# Swaps in a minibinder against Roseobacteraceae curlin

Target, curlin from Roseobacteraceae (possibly a single domain): MKFFLSTIAITALTAGTALAGNVSIVDQLGLGNAQGTFQGGDGNLSLTGQVGIANGSLTIQDGFGNTSGTAQIGVGNMSVTDQWGTGNVAGTLQVGTNGHYSETNQAGHGNVSLTVQSDAYTPAHP

Starting binder, 66 residues: DRRYRETLNEEEAAEFVAELRADGSPDAEIIADGIEANMEMARRYAPDAPITHVNLDFVFPEADDQ

Folding the sequences together gives this model.
């Protein structure tokens, strides 16, 4: 598991320095995982990792230099990332079996949003 | 279900990663790795933008009476 997330990050860093156009890299492990990526413009990077059962991901990038990373581990997680503009960065991590839903919408320049959803980690004594 | 939602800035997110590493459970390590990877991605591809929105959304599955 640890190497899966680290591998995605390292690949993104390497691919981003050498590529023109739009880049989408998808890694799926398990059963019934699905993803869609739509990239308009130039220089957009999308990374998607899905491990488990019935995870769904949709990434839409329209503009220049937008970056999205999505990692879903578990069952029934759903993520939508929609980036419009230039230089926006969105990261999403969903961990669990209760079916998390995340939607990130960014418009403009240089917006950074990172989202973590979990049902497998309990913060220290609430 | 119970839901815990919080938005962290970069410094607060780094402190949360340290808490996750101290917990040491497999799920805590996965979340810590994910947060660090995403912050590194933001620093590389959006170096002029502050990291202001690290959103935590934790759901504690529990039967509710209502």
């Amino acid at each position: 598991m640890k190497f899966f997330l680290s591998t995605i990050a390292i690949t993104a860093l390497t691919a981003g320095t050498a590529l023109a156009g739009n880049v989408s890299i998808v890694d799926q492990l398990g059963l019934g995982n699905a993803q869609g990526t739509f990239q308009g413009g130039d220089g957009n990077l999308s990374l998607t990792g899905q491990v488990g059962i019935a995870n769904g991901s949709l990434t839409i990038q329209d503009g220049f230099g937008n970056t999205s990373g999505t990692a879903q581990i578990g069952v029934g997680n759903m993520s939508v990332t929609d980036q419009w503009g230039t230089g926006n960065v969105a990261g999403t991590l969903q961990v669990g079996t209760n079916g998390h839903y995340s939607e990130t919408n960014q418009a403009g320049h240089g917006n950074v949003s990172l989202t973590v959803q979990s049902d497998a980690y309990t913060p220290a004594h609430p | 279900d119970r839901r815990y939602r919080e938005t962290l800035n970069e410094e607060e997110a780094a402190e949360f990663v340290a808490e996750l590493r101290a917990d040491g459970s497999p799920d805590a390590e996965i979340i810590a790795d994910g947060i660090e990877a995403n912050m590194e991605m933001a620093r590389r591809y959006a170096p002029d933008a502050p990291i202001t929105h690290v959103n935590l959304d934790f759901v504690f599955p529990e039967a509710d009476d209502q």

The target site comprised a helical stretch near the N-terminus, strands around Thr67–Ile73, Val89–Val95 and Val112–Ser118, and a tail containing Tyr121 and Pro123. All structures were computed, so every binding effect is a prediction rather than a measurement. Swapped residues belong to the binder, and the residues they touched belong to the target.

## F60D

Phe60, in the binder's second strand, had no assignable contacts because the starting design could not be placed reliably. In predicted binding, the F60D variant was improved, and it became the working design. Asp60 only grazed target Thr122, so direct contacts did not explain the gain.

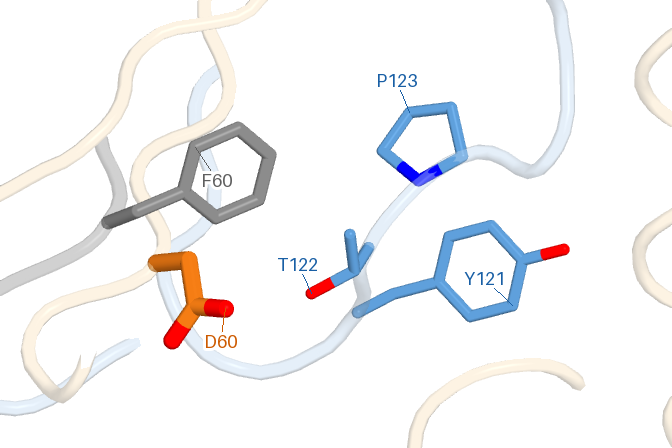
F60D beside target Tyr121, Thr122 and Pro123, with the old side chain gray, the new one orange and target residues blue. The close-ups each come from a single predicted structure, whose polar contacts are dashed; the text goes by what most predictions agree on, which may be fewer bonds.

## Y45F+F58V+V59F

Tyr45 hydrogen-bonded to the backbone of target Ala12 and Gly16, Phe58 lay against Val116, Ser118, Tyr121 and Pro123, and Val59 paired backbones with Ser118. With these swaps, the binder was predicted to hold the target far more loosely. No dependable pose remained. Losing the tyrosine hydroxyl or the Phe58 ring may have contributed.

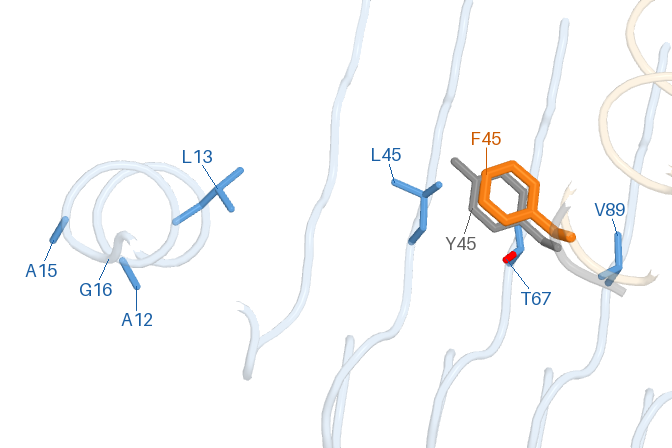
Y45F near target Ala12, Gly16, Leu45 and Thr67.

## Y4R+D57E

Tyr4 touched target Pro123 and His125, while Asp57 paired backbones with Val116 and Ser118 and hydrogen-bonded to Gln117. Y4R+D57E seemed to diminish modeled affinity sharply. The binder's placement became uncertain, perhaps because a ring was lost or the longer glutamate fitted poorly.

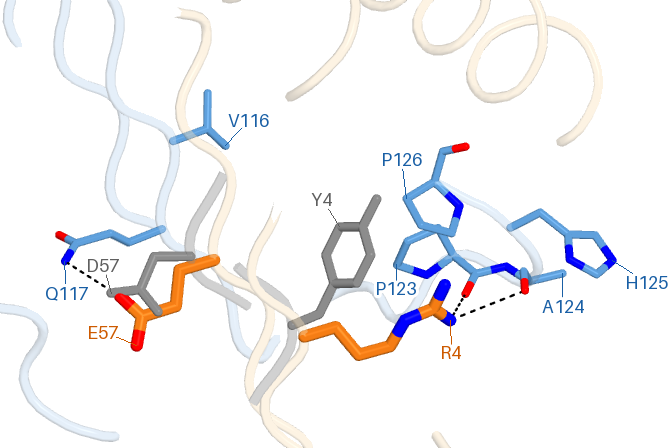
Y4R and D57E with target Val116, Gln117, Pro123 and His125.

## Y45N+H53F+N55H

Tyr45 reached target Ala12, Gly16, Leu45 and Thr67. His53 and Asn55 bonded to the Leu114 backbone, and Asn55 also to Ser113 and Val116. Binding-wise, the variant was predicted to be severely impaired. It had no reliable pose, and no single swap could be blamed.

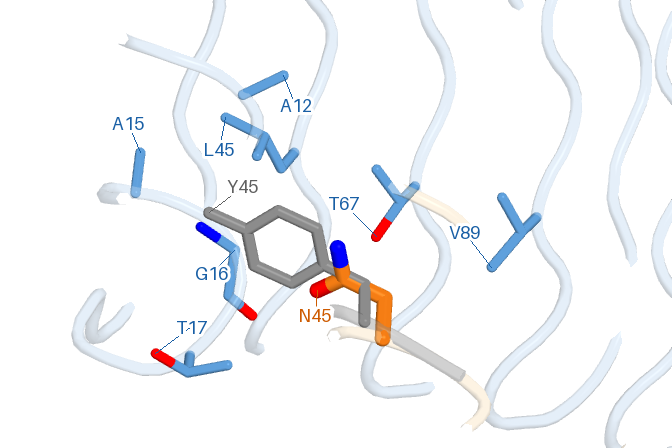
Y45N near target Ala12, Gly16, Leu45 and Thr67.

## A42Q+P61K

Ala42, in the second helix, brushed target Val89 and Val112, and loop residue Pro61 rested on Asn98 and Asp119. This design was predicted to bind much more loosely. It found no clear placement. Glutamine may have crowded the valines, or lysine loosened the loop.

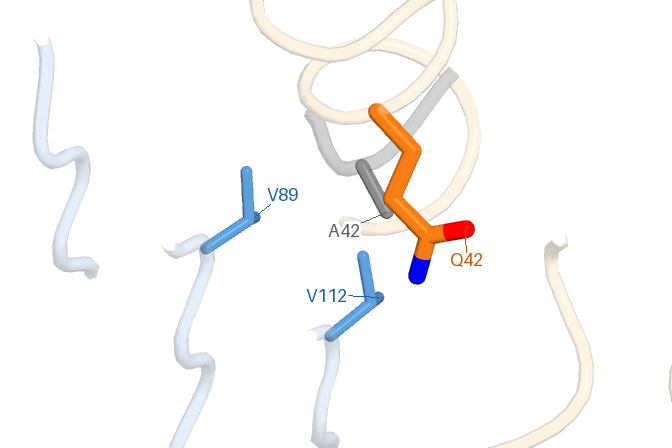
A42Q beside target Val89 and Val112.

## Y4V+E19L+E29D

Tyr4 touched target Pro123 and His125, Glu19 hydrogen-bonded to Tyr121 and the Ala124 backbone, and Glu29 skimmed Lys2. The swaps seemed to diminish computed affinity greatly. No trustworthy pose emerged, possibly reflecting a weaker hold on the target's tail, since a leucine side chain cannot hydrogen-bond.

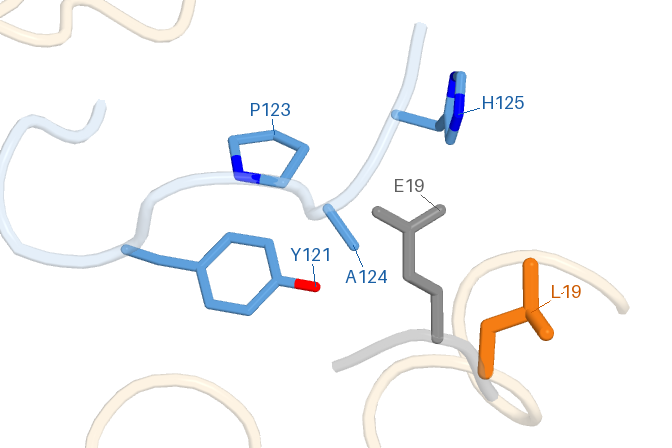
E19L with target Tyr121, Pro123, Ala124 and His125.

## N38F+M39L+Y45N

Along the second helix, Asn38 touched target Gly91 and Leu114, Met39 grazed Leu114, and Tyr45 reached Ala12, Gly16, Leu45 and Thr67. Predicted binding was greatly improved, and this variant became the working design.

Phe38 spread across target Ile8, Gly69, Thr70, Gly91, Thr92, Leu93 and Leu114. Leu39 settled against Leu114, and Asn45 kept only Thr67. Glycines leave room on a sheet for a flat ring, making Phe38 a plausible contributor, though it was never tested alone.

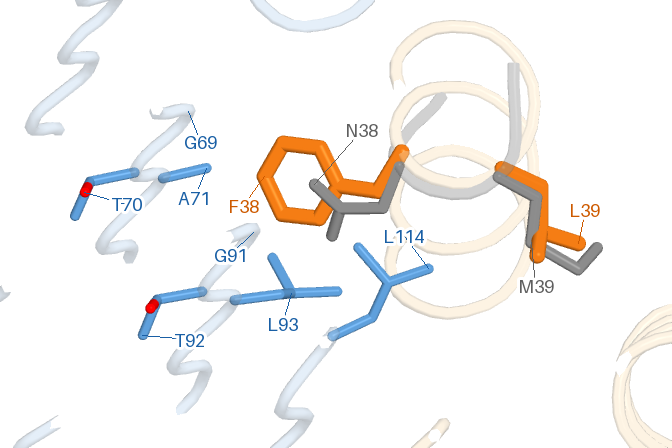
N38F and M39L with target Gly69, Gly91, Leu93 and Leu114.

## N45Y+H53L

Asn45 touched target Thr67, and His53 paired backbones with Leu114. With N45Y+H53L, the binder was expected to bind more loosely. Tyr45 regained its earlier contacts and Leu53 kept the pairing, but binder Asn55 lost its hydrogen bond to target Ser113. More contacts at position 45 thus did not ensure a better design.

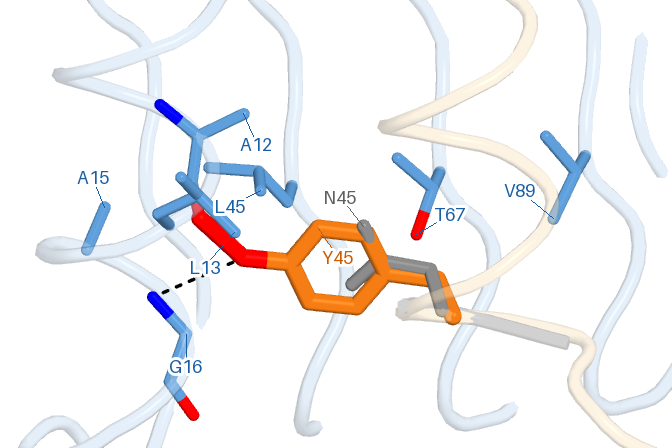
N45Y near target Ala12, Gly16, Leu45 and Thr67.

## I30Q+F58M

Ile30 touched target Met1, and Phe58 sat among Val116, Ser118, Tyr121 and Pro123. I30Q+F58M seemed to diminish predicted affinity. Gln30 kept Met1 and added Ile73, while Met58 lost Tyr121, suggesting that the aromatic contact was useful.

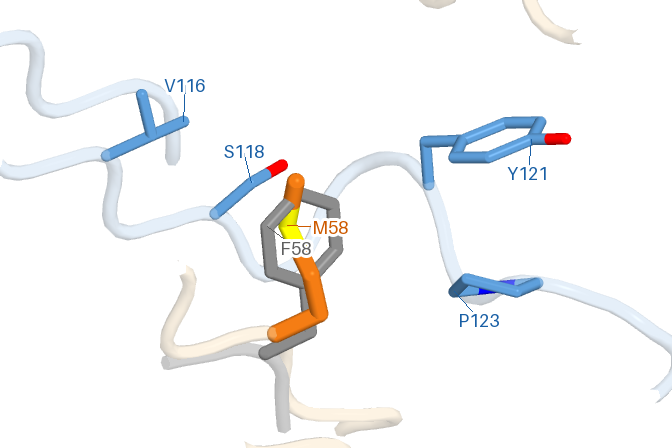
F58M among target Val116, Ser118, Tyr121 and Pro123.

## F16H+I30P

Phe16, in the first helix, leaned on target Tyr121, and Ile30, in the second, on Met1. Modeled binding was heavily impaired. The binder could no longer be placed with confidence. Proline may have disrupted its helix, and histidine offered Tyr121 a more polar partner.

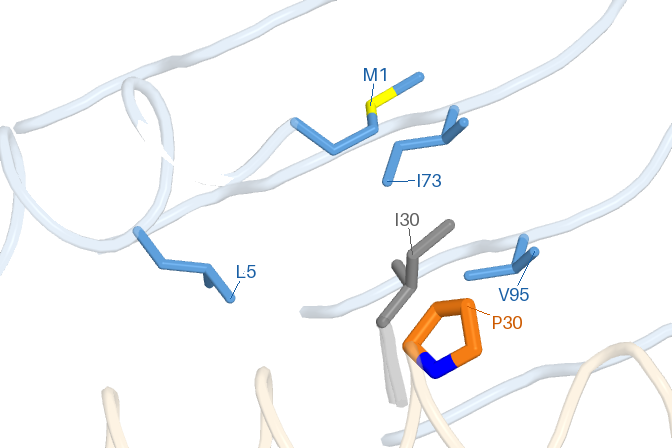
I30P near target Met1, Leu5, Ile73 and Val95.

## F58W

Phe58 bridged target Val116 and Ser118 to Tyr121 and Pro123. With this swap alone, the binder was predicted to bind far more loosely. Trp58 retained only Ser118. Binder Val59 gained target His100, but binder Tyr4 lost Pro123 and binder Asn55 lost a bond to Leu114. The larger ring probably did not fit.

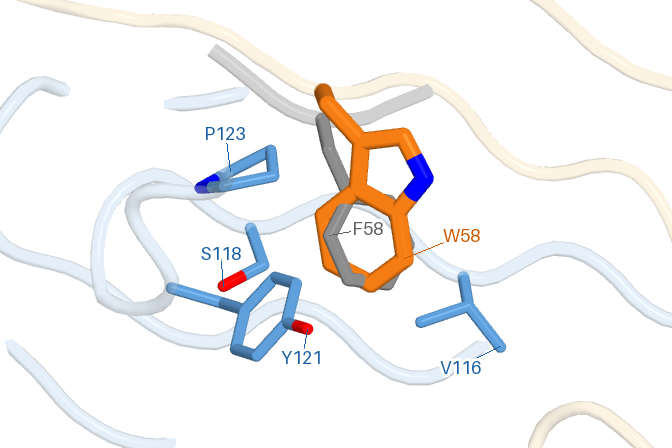
F58W among target Val116, Ser118, Tyr121 and Pro123.

## E6R+N55H

Glu6, in the first strand, had no lasting target contact. Asn55 paired backbones with target Leu114 and Val116, while its side chain bonded to Ser113 and the Leu114 backbone. E6R+N55H seemed to enhance predicted affinity and was carried forward.

Arg6 hydrogen-bonded to the backbone of target Pro126, and His55 kept just the backbone pairing. The new link to the tail may have helped, although the swaps were not separated.

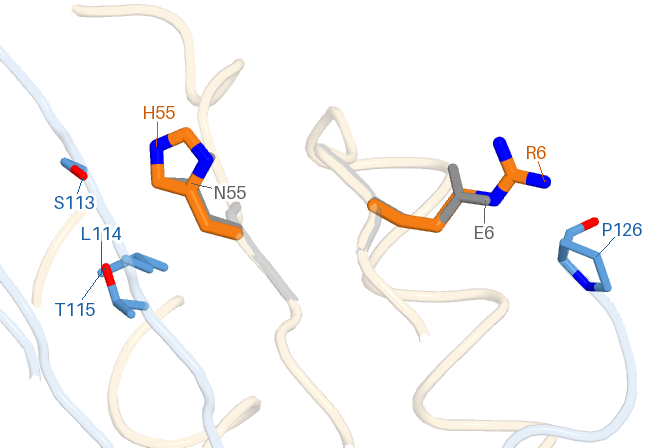
E6R and N55H with target Ser113, Leu114, Thr115 and Pro126.

## I51Y

Loop residue Ile51 made glancing contact with target Val112. Binding-wise, the I51Y variant was computed to be impaired. Tyr51 still only brushed Val112. Elsewhere, binder Phe38 traded target Ile8 and Gly69 for Val89, and binder Arg21 approached the like-charged target Lys2, so the cost may have been indirect.

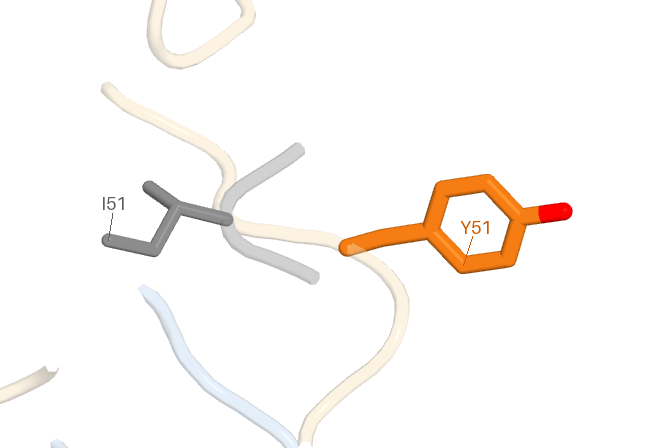
I51Y, with the old binder laid onto the new pose and no target residue near enough to draw.

## M41N+P61S

Met41 lay against target Ala12, Thr67 and Gly69, and Pro61 against Asn98 and Asp119. This design was predicted to bind more loosely. Asn41 bonded to the Leu13 backbone and touched Ala15, and Ser61 bonded to Asn98. These gains apparently did not repay the lost packing and the broken bond from binder Glu19 to target Tyr121.

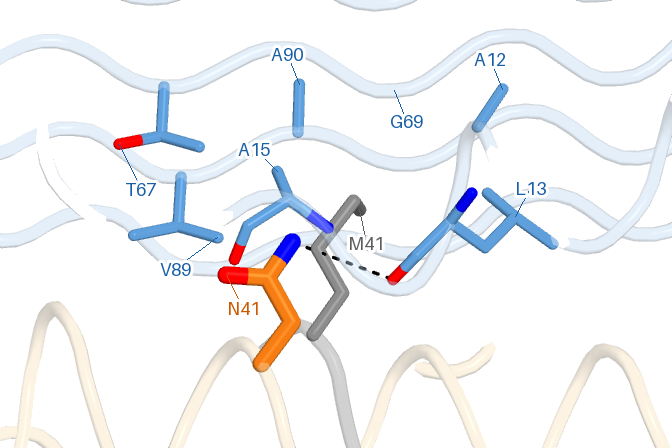
M41N near target Ala12, Leu13, Ala15, Thr67 and Gly69.

## T52I+H53P

In the loop before the second strand, Thr52 had no persistent contact and His53 paired backbones with target Leu114. T52I+H53P seemed to enhance modeled affinity and joined the working design. Ile52 packed against Val112 and Leu114, and Pro53 touched Val112 while keeping the backbone bond. Better coverage of this hydrophobic patch was a likely reason.

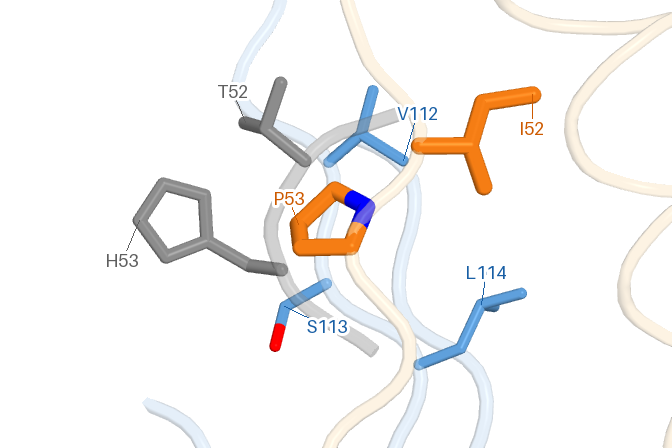
T52I and H53P beside target Val112, Ser113 and Leu114.

## I35Y

Ile35, in the second helix, rested on target Val116. In predicted binding, the I35Y variant was strongly impaired. Tyr35 lost Val116 and only skimmed Leu93 and Leu114, and binder Val59 lost target Asp119. Tyrosine was probably too bulky for this spot.

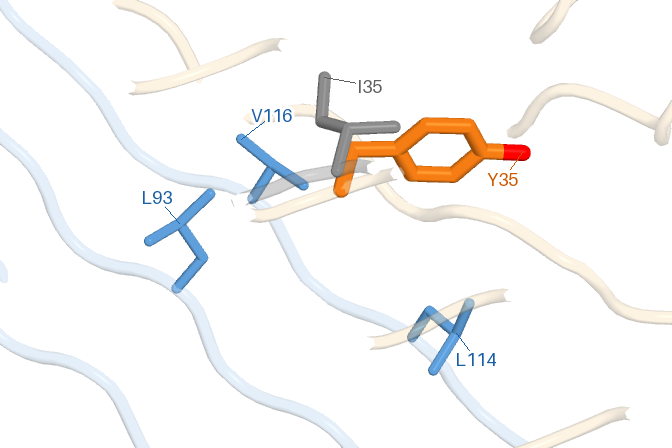
I35Y with target Leu93, Leu114 and Val116.

## A14V+P53F+D60E

Ala14 had no consistent contact, Pro53 touched target Val112 and bonded to Leu114, and Asp60 grazed Thr122. With these swaps, the binder was expected to bind far more loosely. Val14 stayed clear of the target, Phe53 paired backbones with Val112 and Leu114, and Glu60 packed against Thr122. However, binder Glu19, Phe38 and Met41 lost packing with target Tyr121, Ile8 and Ala12, respectively, which may have outweighed those gains.

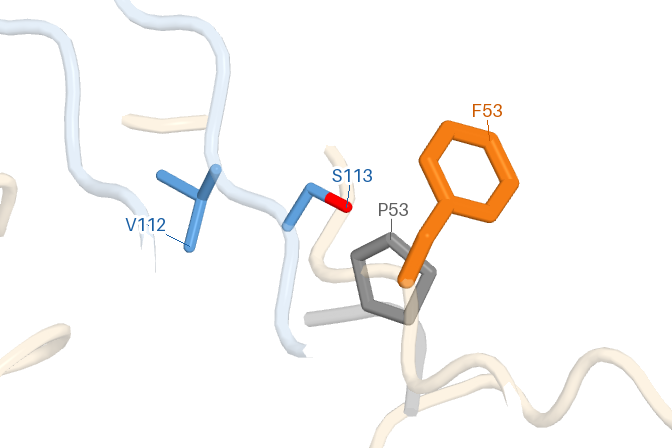
P53F beside target Val112 and Ser113.

## F60D+N38F+M39L+Y45N+E6R+N55H+T52I+H53P

The best design overall carried these swaps and was predicted to bind far better than the start: DRRYRRTLNEEEAAEFVAELRADGSPDAEIIADGIEAFLEMARRNAPDAPIIPVHLDFVDPEADDQ

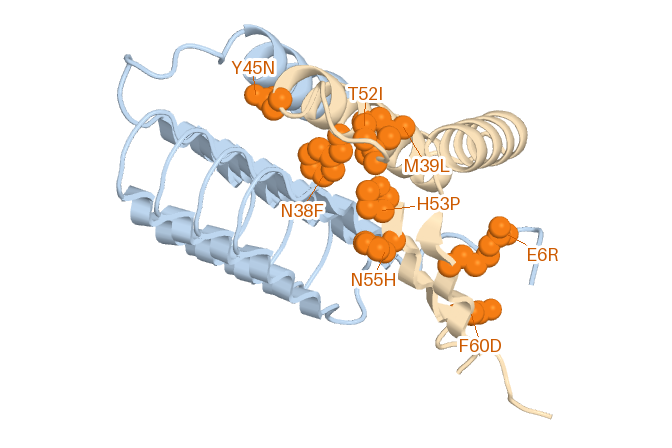
The final complex, with the target pale blue, the binder pale orange and side chains that differ from the start as orange spheres.

## What the predictions favored

The predictions favored a binder whose residues 53, 55, 57 and 59 paired backbones with target Leu114, Val116 and Ser118. The polar binder side chains His55 and Asp57 added hydrogen bonds to target Ser113 and Gln117 in the final model.

Well-fitted hydrophobic side chains surrounded that pairing. The favored binder had a flat ring at 38 over target Gly69 and Gly91, aliphatic residues at 35, 39 and 52 and proline at 53 over target Val112, Leu114 and Val116, and methionine at 41. Binder Phe16, Glu19 and Phe58 engaged target Tyr121, and aspartate was preferred to phenylalanine at 60.

The clearest swaps to avoid were larger aromatics at binder positions 35, 51 and 58, each unfavorable alone. Shrinking Phe58, making Met41 polar, replacing Tyr4 or Pro61, and putting proline at 30 also fared poorly in the models, but were tried only alongside other swaps.